The target is Veg protein, from the Terrabacteria group.

Target sequence: MNISDIRDEIKSLVNKEIMLKVSGSRAKTTMMKGIVNEVYSNIFTVLVDGVNKSFTYADVAIGDVCIYHM

Starting nanobody, numbered sequentially along the chain: QVQLQESGGGLVQAGGSLRLSCAASGRNVGEYTFGWFRQAPGKEREFVAAISPSGGRTKYVDSVKGRFTISRDNSKNTVYLEMNSLKPEDTAVYYCGATGILLLVQVTPESVAYWGQGTQVTVSS

Backbone model:
Amino acid sequence: MNISDIRDEIKSLVNKEIMLKVSGSRAKTTMMKGIVNEVYSNIFTVLVDGVNKSFTYADVAIGDVCIYHM
Amino acid sequence: QVQLQESGGGLVQAGGSLRLSCAASGRNVGEYTFGWFRQAPGKEREFVAAISPSGGRTKYVDSVKGRFTISRDNSKNTVYLEMNSLKPEDTAVYYCGATGILLLVQVTPESVAYWGQGTQVTVSS
């Protein structure tokens, strides 16, 4: 899975509301809604309830962060 | 909630062409990402192509790039796979799948929420 392909897809979602499924430690899964905000070389941000949260493209690549449409 | 019906499969000689259709019905069909997948005898179902809800983004497995084209017509709730330059190794049952996944790089058989019944494609040498 190519990091630049993931970044390009995330760029197409800037300003769109999405659902994120985030896998944490000890098999904990968190669902959150947010608006894709900024896209950088190794991370992107999502505005969730007024807080800008950072995610890596690597975590998307391994499936720890999955992105769904609303 | 979503029902999918594939059509257009058949027997074709190597080098030939086929166009598969996937008729979708149900609520909010236009909001789904769609994929085509295939399964040859004795193999796992594999990703072939995917298309975003608007049709503006597509992704292909490397082995079909330049030969297959995925498209969709949201006015008809139909997804297509145009297959050209077919090879015997393309022989498989082809399945249409719908998913809530928005990133095409994350579309896998495991992420599919709704499947069609499949249509057989057989490419003879």

All structures and outcomes described here were computed, and none was measured in an experiment.

Trial 1 made the mutation G100H in the binder's CDR3, and predicted binding was essentially unchanged. Gly100 had formed a backbone-to-backbone hydrogen bond with the target's His69. Histidine kept that bond, which needs no side chain, and also rested against the target's Tyr68. The extra contact brought no clear benefit, so the starting sequence remained the best design so far.

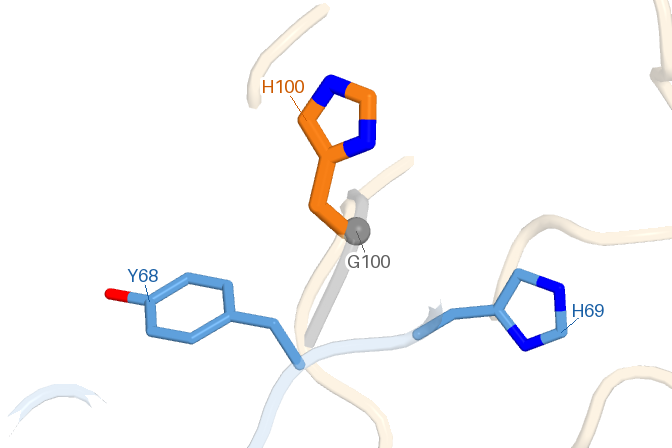
G100H beside the target's Tyr68 and His69, with the old side chain gray, the new one orange and target residues blue. Here and below, any dashes link polar atoms that lie close in one sampled model; the discussion ignores those that don't recur across predictions.

Trial 2 combined L102H and L104Y in CDR3, and the variant was far less likely to bind, by the model. The binder's Leu102 had paired its backbone with the target's Ile67, a strand residue, while packing against Ile67, Tyr68 and His69. Its neighbor Leu104 had touched the target's helical Glu9 and hydrogen-bonded to it through the backbone. The variant could not be placed reliably on the target. A polar ring may suit the largely nonpolar surroundings of position 102 poorly, but the tyrosine could also have been responsible.

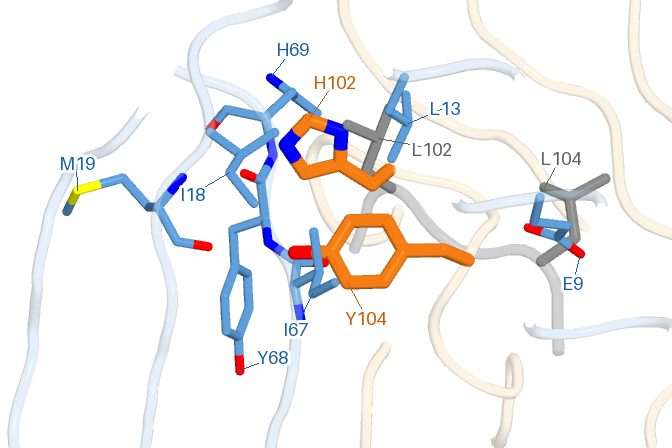
L102H and L104Y laid onto the earlier design's pose, near the target's Glu9, Leu13, Ile67, Tyr68 and His69.

Trial 3 introduced G100T, L102A, L103H and Q106L, and came out far behind in the prediction, with no dependable binding arrangement. The binder's Leu103 had nestled against the target's Glu9, Ile10 and Ile67, bridging helix and strand. Binder Gln106 had hydrogen-bonded to the backbone of the target's Val60, Val65 and Ile67, which a leucine side chain cannot do. Alanine also removed most of the nonpolar bulk at 102. Any of these changes could have mattered.

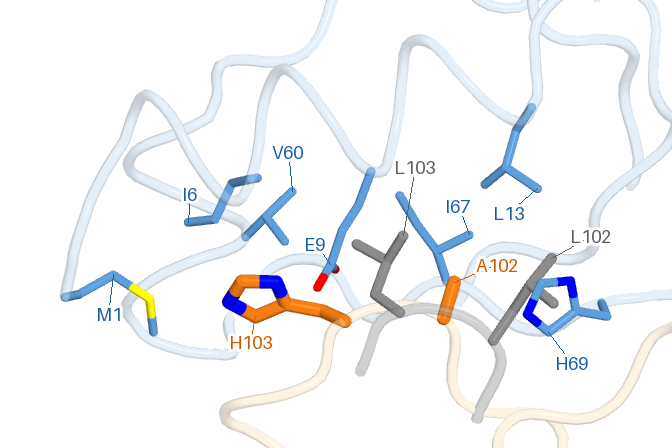
L102A and L103H with the target's Ile6, Glu9, Leu13, Val60, Ile67 and His69.

Trial 4 tested Y32F in CDR1 with I101E, L103T and V105Y in CDR3. This was expected to be a much weaker binder. The binder's Tyr32 had only grazed the target's His69, whereas its Ile101 had lain against Tyr68 and its Val105 against Ile6. The model found no convincing complex for the variant. Putting a charge at 101 and a small polar group at 103 plausibly spoiled nonpolar packing, though no mutation was tested separately.

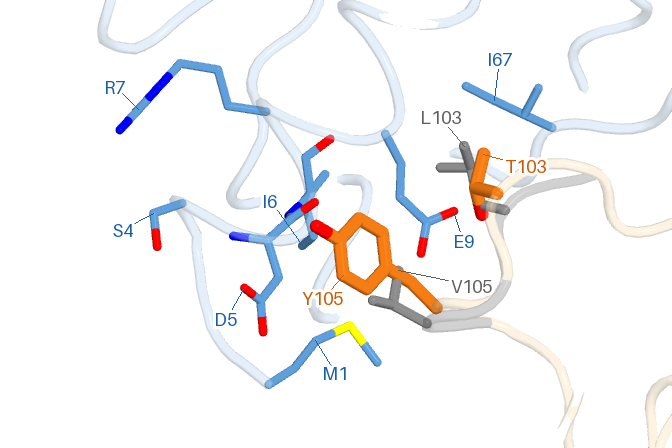
L103T and V105Y laid onto the earlier design's pose, near the target's Asp5, Ile6, Glu9 and Ile67.

In trial 5, the single mutation S54I in CDR2 improved predicted binding. The binder's Ser54 had made no consistent contact, but isoleucine reached the target's Leu13 and Lys16. A branched hydrocarbon can pack against both a leucine and the long carbon stem of a lysine, so the gain probably came from covering this patch. S54I was carried forward in the new best design so far.

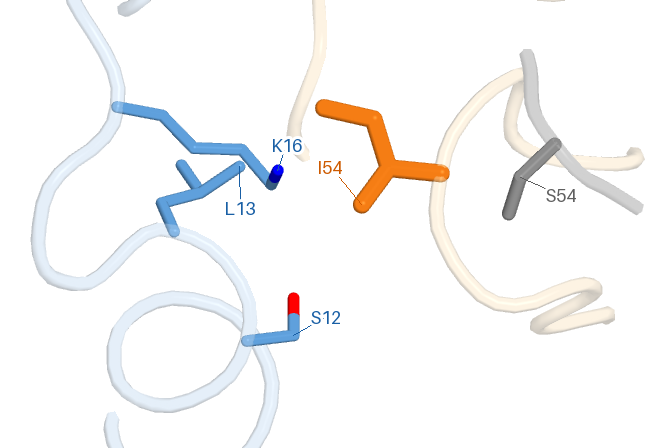
S54I with the target's Ser12, Leu13 and Lys16, the old binder laid onto the new pose.

Trial 6 added V105H, and the variant was predicted to bind more weakly. The binder's Val105 had packed against the target's Ile6 and made a backbone hydrogen bond to Glu9. Histidine preserved both, touched the target's Asp5 and added a side-chain hydrogen bond to Glu9. Elsewhere, however, binder Gln106 stopped packing against the target's Val60. The new contacts looked favorable and do not readily explain the decline. The mutation was set aside.

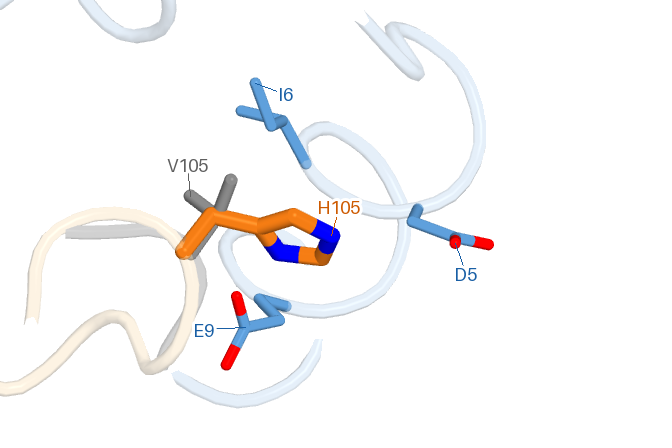
V105H with the target's Asp5, Ile6 and Glu9.

Trial 7 made L104T alone, and predicted binding was sharply reduced. The binder's Leu104 had leaned on the target's Glu9 and bonded to it through the backbone. With the shorter, polar threonine, the nanobody had no well-defined position on the target. There were thus no trustworthy new contacts to explain why this background tolerated the change so poorly.

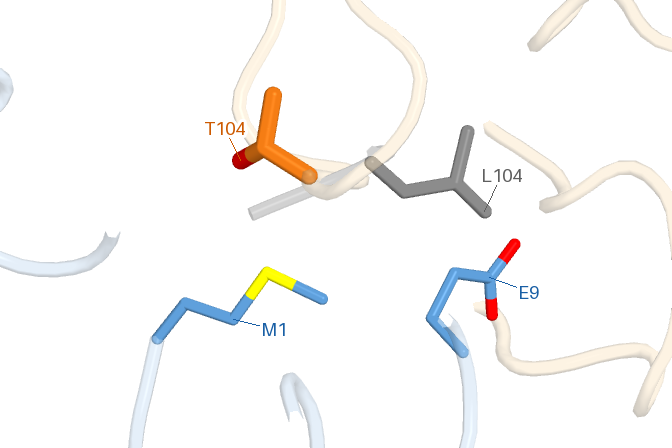
L104T with the target's Met1 and Glu9.

Trial 8 paired E31K in CDR1 with R57H in CDR2, and came out ahead in the prediction. Binder residue 31 touched the target's His69 both before and after. Binder Arg57 had formed a salt bridge with the target's Glu9 in the starting design, but in the best design so far it merely packed there. His57 lay against the target's Asp8 and Glu9 and hydrogen-bonded to Ser12. The binder's Tyr32 also settled against target His69, and its Ile54 against Ser12, while Val105 lost its backbone bond to Glu9 and Gln106 its packing on Val60. A compact polar ring may fit this face of the helix well, although the charge reversal at 31 could have contributed. Both mutations were kept.

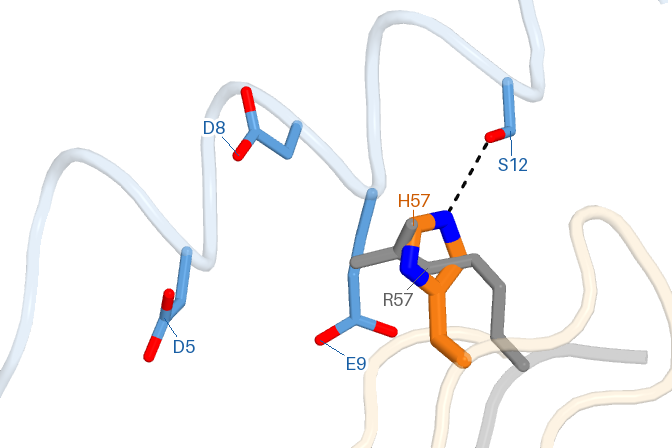
R57H with the target's Asp5, Asp8, Glu9 and Ser12.

Trial 9 brought together G100L and L104T, giving a variant much less likely to bind, by the model. Binder Leu100 retained the backbone bond to the target's His69 and added packing against Tyr68, as histidine had done. Binder Thr104, however, made no lasting contact where leucine had engaged the target's Glu9, and Gln106 slipped away from target Cys66. The loss at Glu9 is a plausible cause and echoes trial 7, but a cost from Leu100 cannot be excluded.

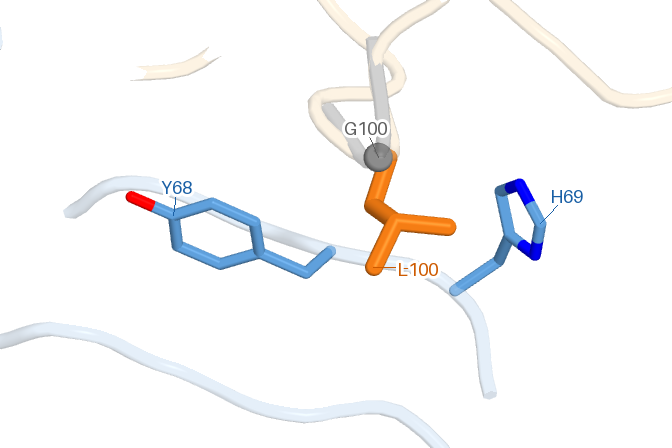
G100L with the target's Tyr68 and His69.

Trial 10 combined G55E and G56V in CDR2 with L104T and V105H in CDR3, and was predicted to bind more tightly. Binder Glu55 packed against the target's Ser12, which glycine had scarcely reached, while position 56 still made no stable contact. Binder Thr104 now kept the packing and backbone bond to the target's Glu9 and added a hydrogen bond through its side chain. Binder His105 touched the target's Asp5 and Ile6, where valine had touched Met1 and Ile6, and bonded to Glu9 through both backbone and side chain. The binder's Gln106 also regained its packing on target Val60.

L104T and V105H had each lowered predicted binding when tried alone. Together they may have supported a loop shape that surrounded the glutamate's carboxylate with hydrogen-bond donors, though the CDR2 changes or the mutations kept from trial 8 could also have made the difference. All four mutations entered the best design so far.

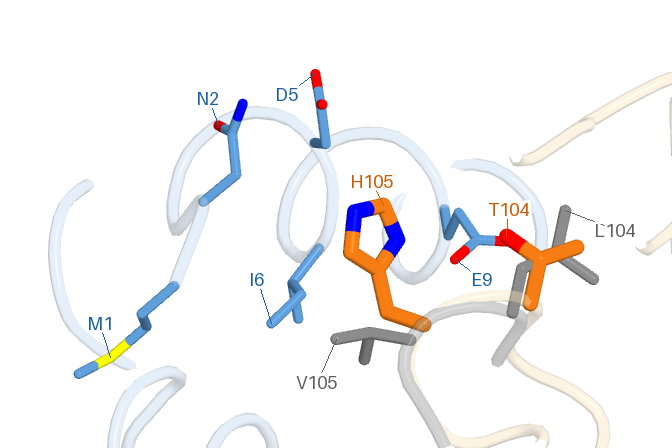
V105H and L104T with the target's Met1, Asn2, Asp5, Ile6 and Glu9.

Trial 11 made G100E and T104L, and predicted binding fell steeply. Binder Glu100 kept the backbone bond to the target's His69 and gained nothing. Restoring leucine at 104 preserved the packing and backbone bond to target Glu9 but removed the side-chain hydrogen bond. In CDR2, Ile54 lost the target's Ser12 and Leu13, and Glu55 lost Ser12. Either the new charge or the missing hydroxyl may have shifted the binder on the helix.

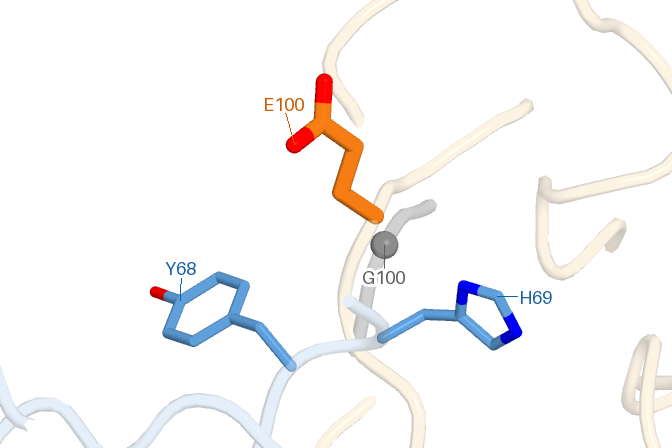
G100E with the target's Tyr68 and His69.

Trial 12 introduced K31L, I54W, G100L and Q106Y. The result was expected to be a far weaker binder, and its placement was uncertain. Binder Lys31 had only brushed the target's His69, but Ile54 had fitted against Ser12, Leu13 and Lys16, and Gln106 had bonded to the backbone of Val60, Val65 and Ile67. Large aromatic rings may have crowded these sites, and tyrosine cannot reproduce an amide's hydrogen bonding. The individual effects could not be separated.

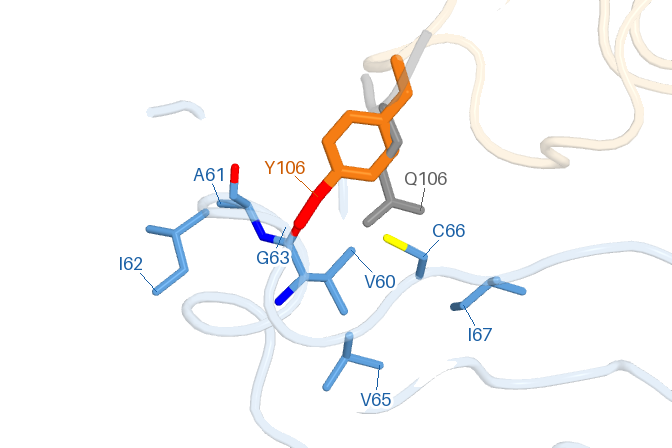
Q106Y with the target's Val60, Gly63, Val65, Cys66 and Ile67.

With L103K alone, trial 13 fell far behind in the prediction. The binder's Leu103 had packed among the target's Glu9, Ile10 and Ile67, and with lysine no credible complex emerged. Although the nearby glutamate might seem to invite a positive charge, the two isoleucines probably make this a site for hydrocarbon, where burying a charge is costly. That reading also fits the earlier variants with histidine or threonine here.

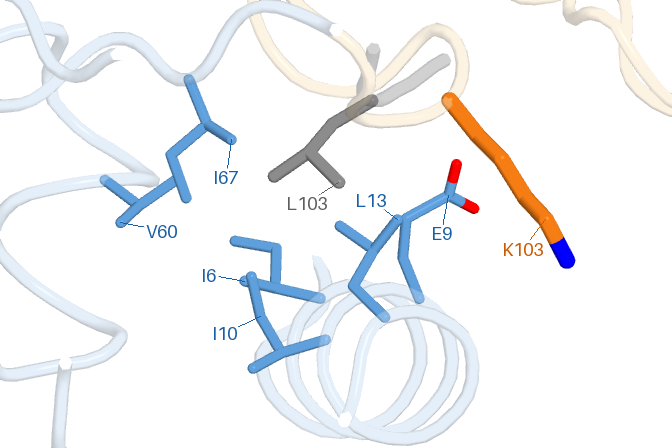
L103K with the target's Ile6, Glu9, Ile10, Leu13, Val60 and Ile67.

Trial 14 paired T104N with Q106Y, and the variant was predicted to bind far more weakly, again without a reliable pose. Asparagine is polar like threonine, but its different shape may not have reproduced the bonds from binder position 104 to the target's Glu9. Tyrosine removed the amide with which Gln106 had held the target's backbone. Every variant replacing that glutamine had fared poorly, although each carried other mutations too.

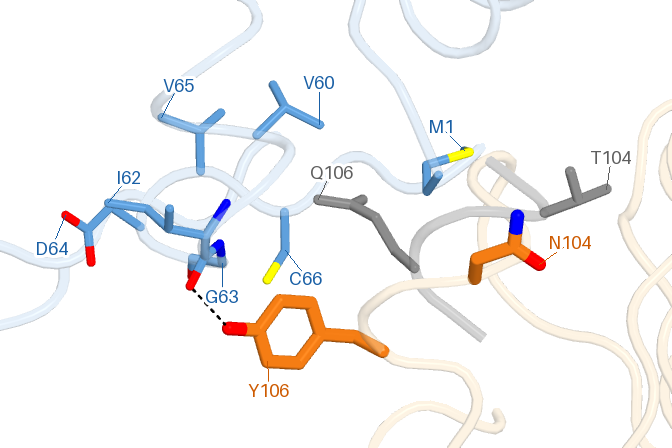
Q106Y and T104N with the target's Met1, Val60, Gly63, Val65 and Cys66.

Trial 15 made I101F, which greatly reduced predicted binding. Like the binder's Ile101, phenylalanine packed against the target's Tyr68, and it also reached Cys66. Meanwhile binder Leu103 lost contact with target Ile67, and Gln106 lost both its packing and its hydrogen bond to Val60. The larger ring seems to have displaced the loop, trading established contacts for a less useful one.

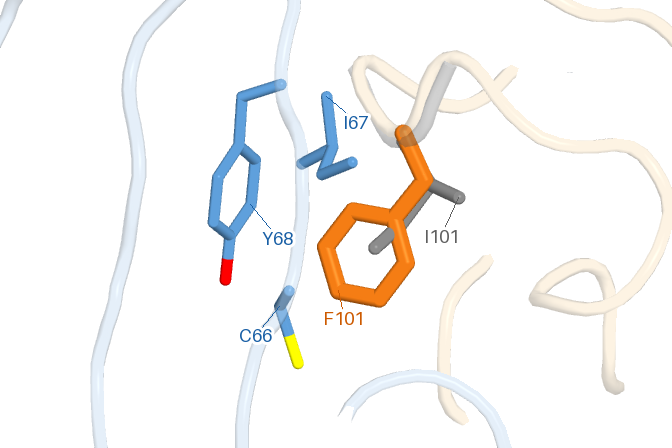
I101F with the target's Cys66, Ile67 and Tyr68.

Trial 16 combined L103S and T104L, and was much less likely to bind, by the model. Binder Ser103 hydrogen-bonded to the target's Glu9 but gave up leucine's packing against Glu9, Ile10 and Ile67. Binder Leu104 kept only the backbone bond to Glu9. In addition, His105 lost its side-chain bond to that glutamate, and Gln106 no longer packed on target Val60. The new polar contact apparently could not compensate for these losses.

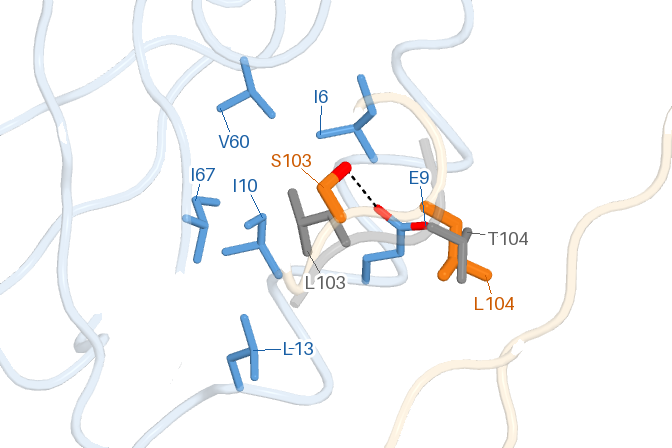
L103S and T104L with the target's Ile6, Glu9, Ile10, Leu13, Val60 and Ile67.

The best design overall came from trial 10 and carried E31K, S54I, G55E, G56V, R57H, L104T and V105H. Its predicted binding was greatly improved over the start, and its interface was modelled with confidence.

Final sequence: QVQLQESGGGLVQAGGSLRLSCAASGRNVGKYTFGWFRQAPGKEREFVAAISPIEVHTKYVDSVKGRFTISRDNSKNTVYLEMNSLKPEDTAVYYCGATGILLTHQVTPESVAYWGQGTQVTVSS

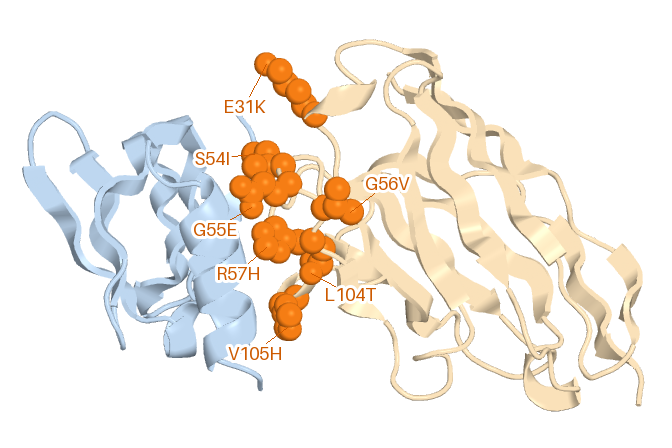
The whole final complex, with the target pale blue, the binder pale orange and the side chains that differ from the start as orange spheres.

For this target, the predictions favor a CDR3 that spans the helix around Glu9 and the strand around Ile67. Along the strand, they favor backbone bonds from binder Gly100 to target His69 and from Leu102 to Ile67, with the amide of Gln106 bonding to the target's backbone. Binder positions 101 to 103 appear to need medium-sized aliphatic side chains: isoleucine against Tyr68, leucine against Leu13 and the strand, and leucine against Ile10 and Ile67. At the target's Glu9, hydrogen-bond donors Thr104 and His105 were favored when introduced together and alongside other changes, but neither helped alone. In CDR2, the predictions favor a branched nonpolar residue at 54 against the target's Leu13 and Lys16, with His57 and Glu55 near Ser12 supported only as parts of combinations. They argue against polar or charged residues at 103, an aromatic ring at 101 and, less directly, replacing Gln106, and they show no benefit from adding a side chain at 100.